The target was a nuclear transport factor 2 family protein from Streptomyces. Its binding site lay across several strands, with a largely nonpolar center bordered by charged side chains and loops.

Target sequence: MTGSRGTDHAHAGMLRALYADLTQIGQYTSDDVVYHLAHRDLGLDLPGKLYGKQAVIDCELALHRATGGTLTACIDAVTANDHFAAVTGTFHAEFAARPLAFPFCGVWRFRDGQIVEHWQNAYDPAALHQLLGDALVSPGQ

Starting sequence of the 68-residue minibinder: MSEEEEEEEEEEEEEEELEEVIEDLREVMGDMKEIASELGIPNPNLSNMFRRAIRYIVEDFKEEEEEQ

Co-folded model of the target and the binder:
């Protein structure tokens, strides 16, 4: 009865823990998880999908390093049912000493208590792409 | 005849599974839209973002079905 859907669903609790430290993403996913990246709709010459747990872990670690460990999520709402969850909020970070904020909605798919798929949705995907481009350019290389 | 019936049963089962997945997705996104409305989140792009996300996800599931 309770727990079939809503803000108190077990999947919602899992996501609150995950968004408190995204570098721990590997604890929550299946081995063959698929991520759909926020910039996928922009027509860019970059992959719009990540395949597999290791690629997802590497992506989150790269963002952590690129933001000097300042990446945090301020969650507005989380709700879930047995197979999906949605999260809205804002990511905050400092990159090259500049404060950045990215409003987002994340959609998550679950199977057998594990994350099997994730869709990142940004209100401003172009701003996210610029951040990723900046993170890939090594100063002094 | 029996091969034709078997194929129709498999298509029916796959269509029912897809419908259940889509229904669960729409349920959670509808719940989130309700919560966002109650919280007074004033970003007009939020509804457009939800609509795009649902469309993308549904199209992705349909493409996987057609390839099989």

Binder helix 1 lay along target A77 to T88, while helix 2 covered target C105, V107 and W119. All structures and binding effects described here were computed, not measured in a laboratory. Each variant was built on and compared with the baseline, the best design up to that point, and mutations were carried forward only where stated.

## Variant 1

The mutations were M to W at position 49 and Y to W at position 56. In helix 2, M49 had touched target C105, N121 and Y123, and Y56 had touched target H36, R40 and W119. The variant seemed, by prediction, to bind less strongly than the baseline. W49 added contacts, but W56 moved to target D41 and N121, giving up a hydrogen bond to H36. The two bulky rings may have fitted poorly.

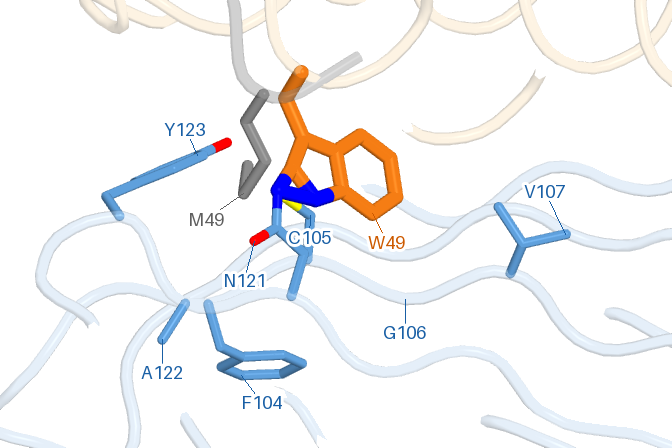
M to W at position 49 near target C105, V107 and N121, with the old side chain gray, the new one orange and target residues blue. Here and below, any dashes link polar atoms that lie close in one sampled model; only those that persist from model to model count as bonds in the text.

## Variant 2

This variant combined L to K at position 39 with Y to E at position 56. Binder L39 had grazed target D76 and A77, and Y56 had hydrogen-bonded to target H36. The pair appeared to improve predicted binding and entered the baseline. K39 hydrogen-bonded to the backbone of target D76, while E56 formed a salt bridge with target R40 and a hydrogen bond to W119. Either residue's new polar contacts could explain the gain.

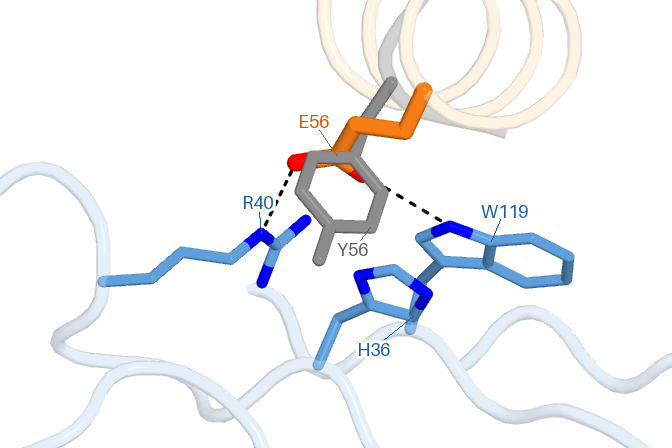
Y to E at position 56 near target H36, R40 and W119, with the old binder overlaid on the new pose.

## Variant 3

Helix 2 received L to V at position 46 and A to F at position 53, which had contacted target C105 and W119, respectively. The computed verdict was neutral, and the baseline stood. V46 met target Y123, and F53 spread across target C105 to V107 and W119 to N121. Loss of the salt bridge between binder R52 and target D41 may have offset the added packing.

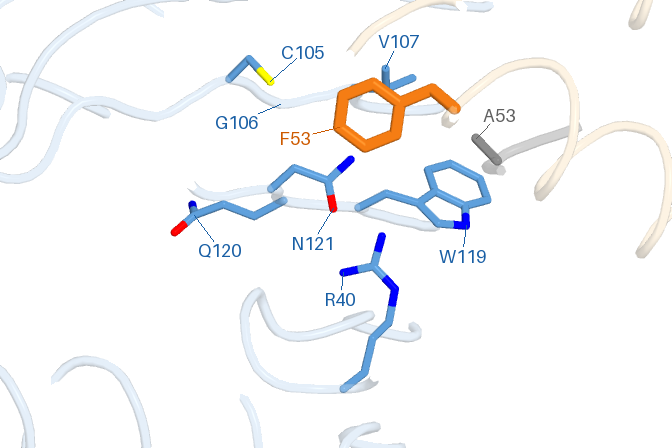
A to F at position 53 near target C105, V107 and W119.

## Variant 4

The mutations were I to R at position 41 and D to Y at position 60. Binder loop residue I41 had rested against target D76, and D60 had paired with target K49. Introduced into the baseline, they loosened predicted binding. R41 found no stable partner, while Y60 contacted target H36, E117 and W119. These contacts apparently did not make up for the lost salt bridge and loop packing.

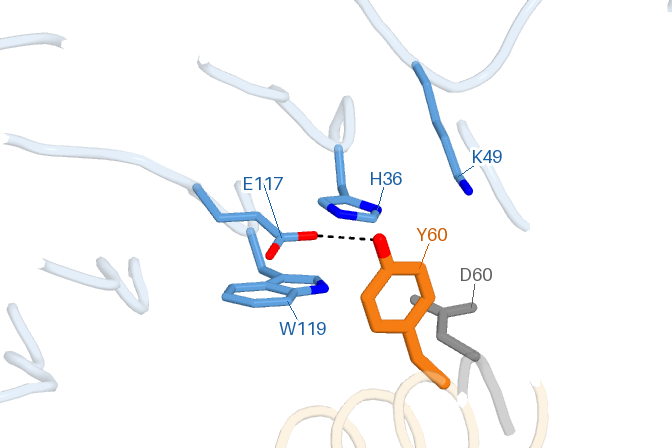
D to Y at position 60 near target K49, E117 and W119, with the old binder overlaid on the new pose.

## Variant 5

Here L to N at position 46 accompanied E to F at position 56. L46 had touched target C105, and E56 had engaged target H36, R40 and W119. The modelled variant seemed to bind less strongly than the baseline. N46 lacked lasting contact, and F56 lay against R40 and W119 without the salt bridge or hydrogen bond. Either loss could have mattered.

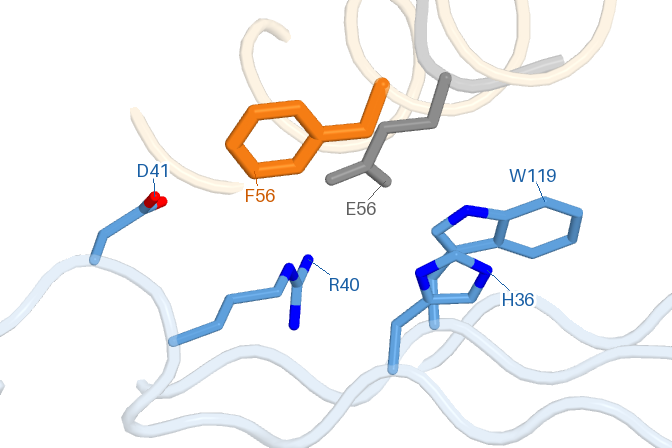
E to F at position 56 near target H36, R40 and W119.

## Variant 6

This variant carried V to W at position 21 and E to D at position 56. V21 had touched target F84, and E56 had bridged target R40 and W119. The mutations appeared to impair predicted binding. W21 contacted target R109 instead. D56 kept the salt bridge but lost the W119 hydrogen bond and contact with target H36, suggesting that reach mattered alongside charge.

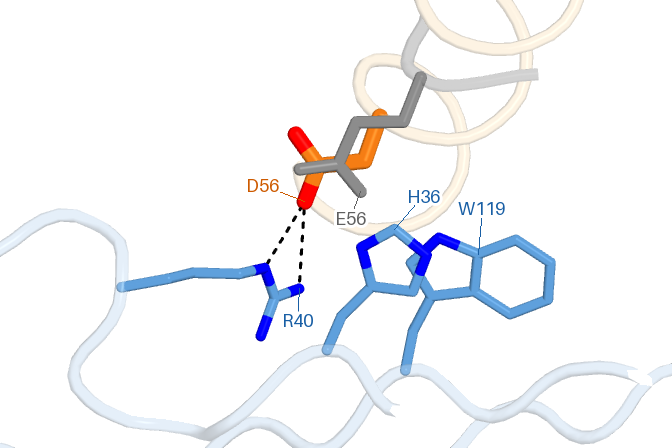
E to D at position 56 near target H36, R40 and W119.

## Variant 7

Helix 1 received L to R at position 25 and E to G at position 27. L25 had touched target F84, while E27 had formed a salt bridge with target R5 and a hydrogen bond to N81. The computed verdict was a loss. R25 still met F84, but G27 only brushed its partners. Glycine cannot supply those side-chain bonds and may also have destabilized the helix.

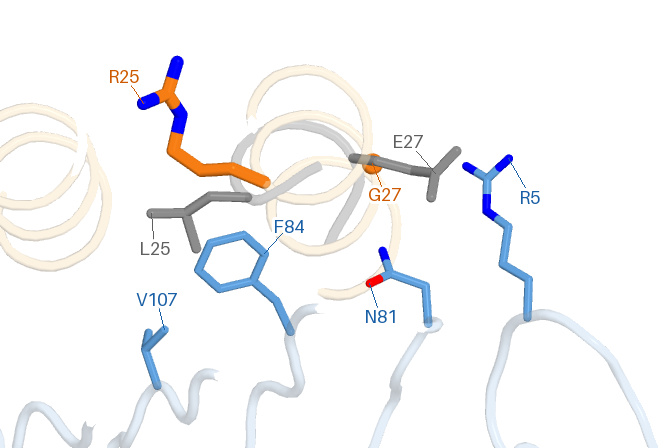
L to R at position 25 and E to G at position 27 near target R5, N81 and F84.

## Variant 8

The mutations were L to E at position 25, which had contacted target F84, and E to Y at position 27, which had engaged target R5 and N81. Built into the baseline, they greatly loosened predicted binding. E25 remained against F84, Y27 merely grazed N81, and binder D31 also lost its salt bridge to R5. Losing both bridges while placing charge against a nonpolar ring probably explained the large drop.

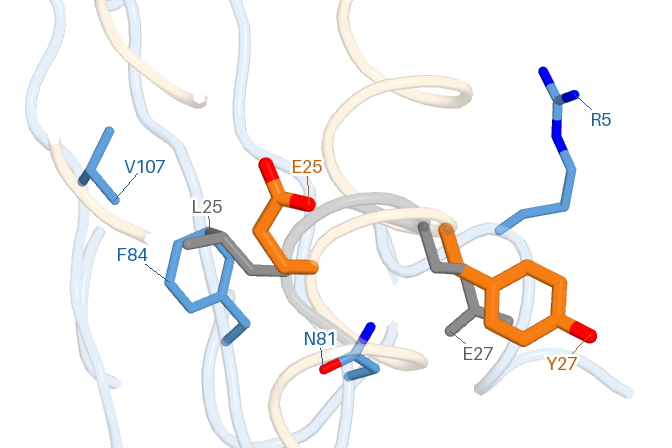
L to E at position 25 and E to Y at position 27 near target R5, N81 and F84.

## Variant 9

This variant combined D to I at position 31 with I to V at position 35. D31 had paired with target R5, and I35 had touched target T79. Predicted binding seemed weaker than the baseline's. I31 now met T79 and V35 met R5, a nonpolar contact that was probably a poor substitute for the salt bridge.

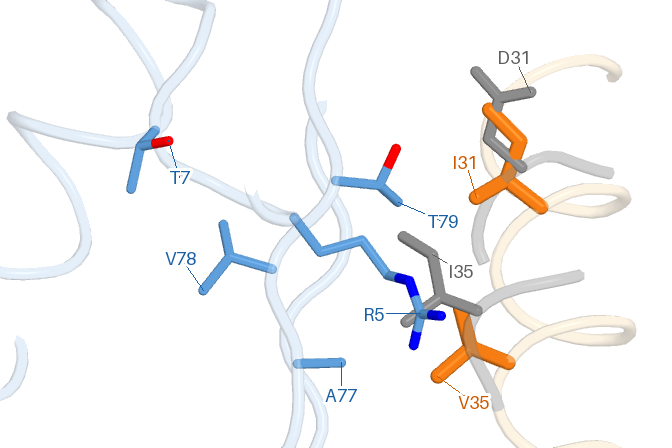
D to I at position 31 and I to V at position 35 near target R5 and T79.

## Variant 10

The mutations were E to D at position 27 and D to E at position 31, both previously salt-bridged to target R5. The exchange appeared to impair modelled binding. D27 only skimmed target N81, and E31 hydrogen-bonded to target T79. Both bridges vanished despite unchanged charge, suggesting that each position needed a particular side-chain length.

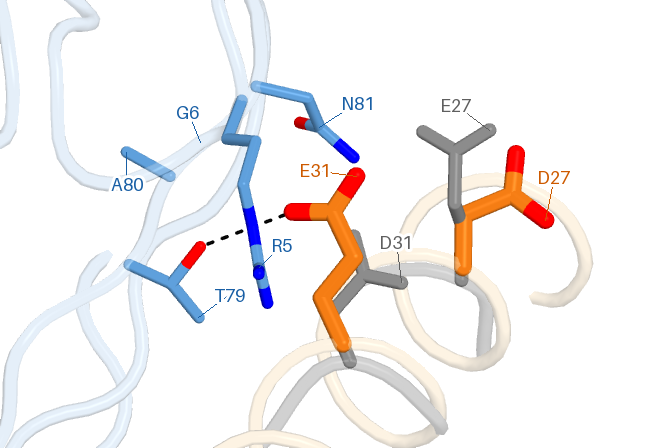
E to D at position 27 and D to E at position 31 near target R5, T79 and N81.

## Variant 11

Here L to T at position 25 accompanied M to I at position 32. L25 had touched target F84, and M32 had spanned target A77 to T79 and A86 to T88. The predicted result was a loss. T25 retained its partner, but I32 no longer reached V87 or T88. The shorter, branched side chains may have filled the surface less well.

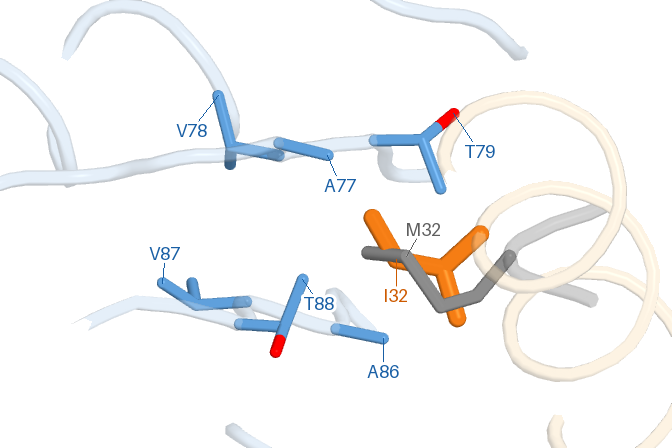
M to I at position 32 near target A77 to T79 and A86 to T88.

## Variant 12

This variant carried M to A at position 32 and L to V at position 46. M32 had spanned the target strands bearing T79 and A86, and L46 had touched target C105. Placed in the baseline, the mutations sharply weakened predicted binding. Both replacements made only glancing contacts. Lost methionine packing was the likelier cause, since V46 had been tolerated in variant 3, although F53 might have compensated there.

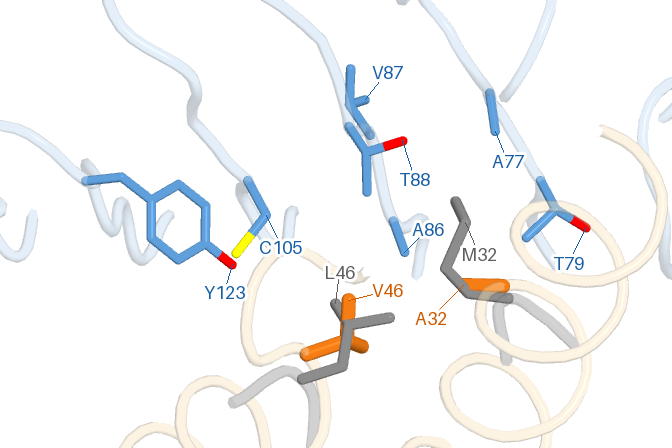
M to A at position 32 and L to V at position 46 near target T79, A86 and C105.

## Variant 13

The mutations were K to E at position 39 and I to R at position 57. K39 had bonded to the backbone of target D76, and I57 had lain against target F84 and W119. The variant was predicted to bind far less strongly than the baseline. No reliable pose emerged, so contacts could not explain the result. Repulsion near D76 or charge buried between the aromatic rings remained possibilities.

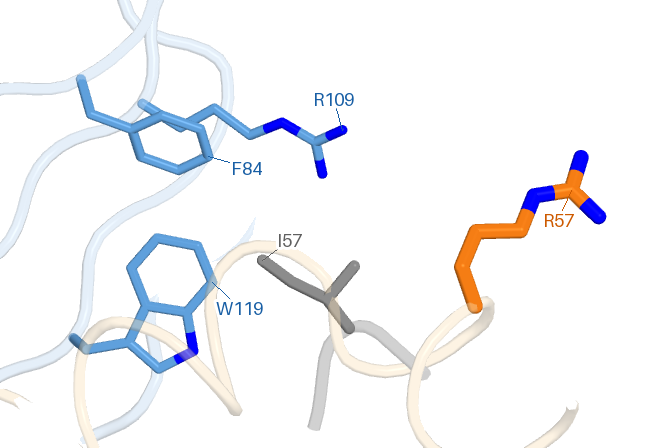
I to R at position 57 near target F84, R109 and W119, with the variant overlaid on the baseline pose.

## Variant 14

Helix 1 received D to K at position 31 and M to I at position 32. D31 had paired with target R5, and M32 had covered the target strands around T79 and A86. The pair appeared to impair computed binding. The binder shifted, bringing K31 against T79 and I32 against A86 and target C105. Charge reversal and reduced packing may both have contributed.

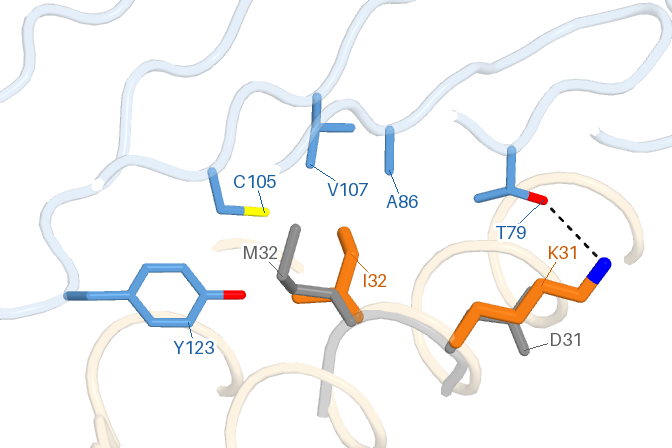
D to K at position 31 and M to I at position 32 near target T79, A86 and C105, with the old binder overlaid on the new pose.

## Variant 15

Helix 2 received F to Y at position 50 and I to F at position 57. F50 had touched target A86 and V107, and I57 had touched target F84 and W119. The computed verdict was a loss. Y50 made no persistent contact, and F57 turned to target R109. Both may have been too large for their sites, with the tyrosine hydroxyl also ill suited to a nonpolar patch.

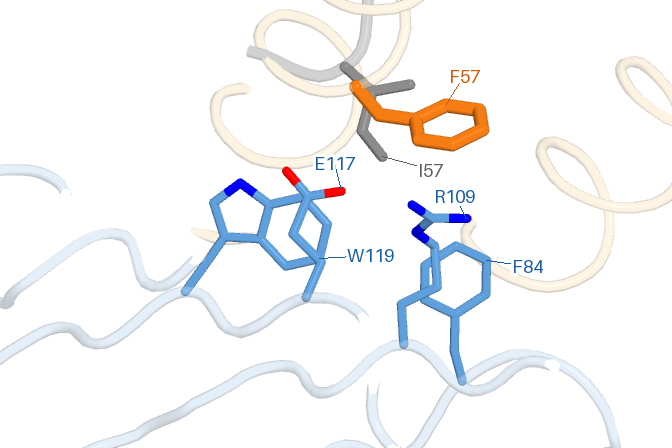
I to F at position 57 near target F84, R109 and W119.

## Variant 16

The mutations were I to M at position 35, which had contacted target T79, and I to A at position 57, which had contacted target F84 and W119. Engineered into the baseline, they loosened predicted binding. M35 extended to target A77 and V78, whereas A57 retained only W119. The gap beside F84 plausibly outweighed the added packing.

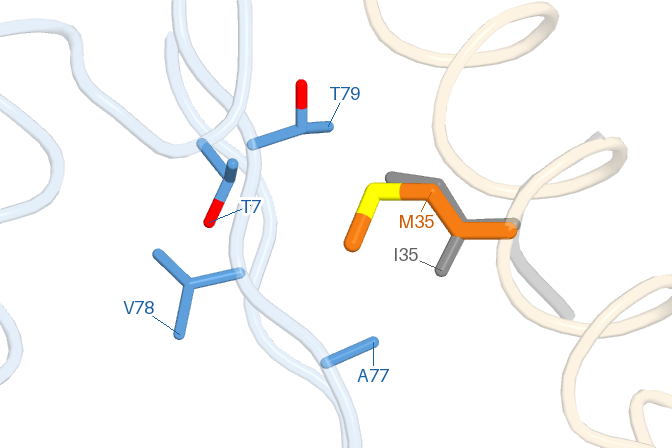
I to M at position 35 near target A77, V78 and T79.

## Variant 17

This variant combined E to S at position 3 with N to P at position 45. Neither original residue had contacted the target consistently. The modelled variant seemed to bind more strongly than the baseline, and both mutations were kept. S3 remained without a partner, but P45 rested against target Y123. In the binder loop, P42 gained packing and a backbone hydrogen bond with Y123, and I41 met target T88. Proline may have ordered the junction between the loop and helix 2, although its effect was not isolated.

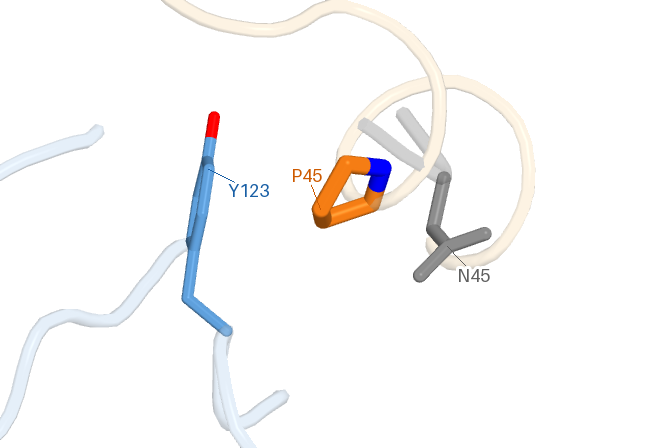
N to P at position 45 beside target Y123.

## The resulting design and the target's preferences

Variant 17 was the best design overall, with a confidently modelled interface and far better predicted binding than the start. It carried E to S at position 3, L to K at position 39, N to P at position 45 and Y to E at position 56.

Final sequence: MSSEEEEEEEEEEEEEELEEVIEDLREVMGDMKEIASEKGIPNPPLSNMFRRAIREIVEDFKEEEEEQ

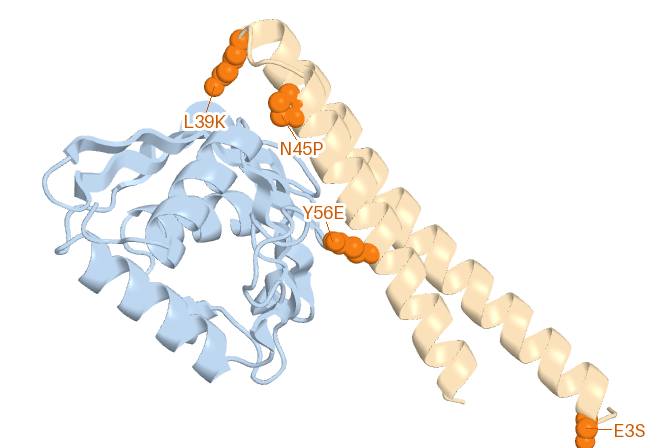
The final complex, with the target pale blue, the binder pale orange and side chains that differ from the start as orange spheres.

Because mutations came in pairs, preferences at single positions remained inferences. The predictions favored a closely fitted nonpolar center: binder V21, L25 and V28 around target F84, a long, flexible M32 across the strands, L46 and M49 against target C105, F50 over target A86 and V107, and a medium-sized I57 between target F84 and W119.

At the rim, they favored polar side chains of suitable charge and length: binder E27 and D31 for target R5, E56 for target R40 and W119, D60 for target K49, and K39 for the backbone of target D76. Binder prolines at positions 42 and 45 suited the ring of target Y123. The predictions disfavored variants that removed, reversed or resized the rim acids, shortened M32, placed polar residues in the nonpolar center or changed the size of I57. Larger aromatic side chains brought no predicted gain in any variant, even when they added contacts.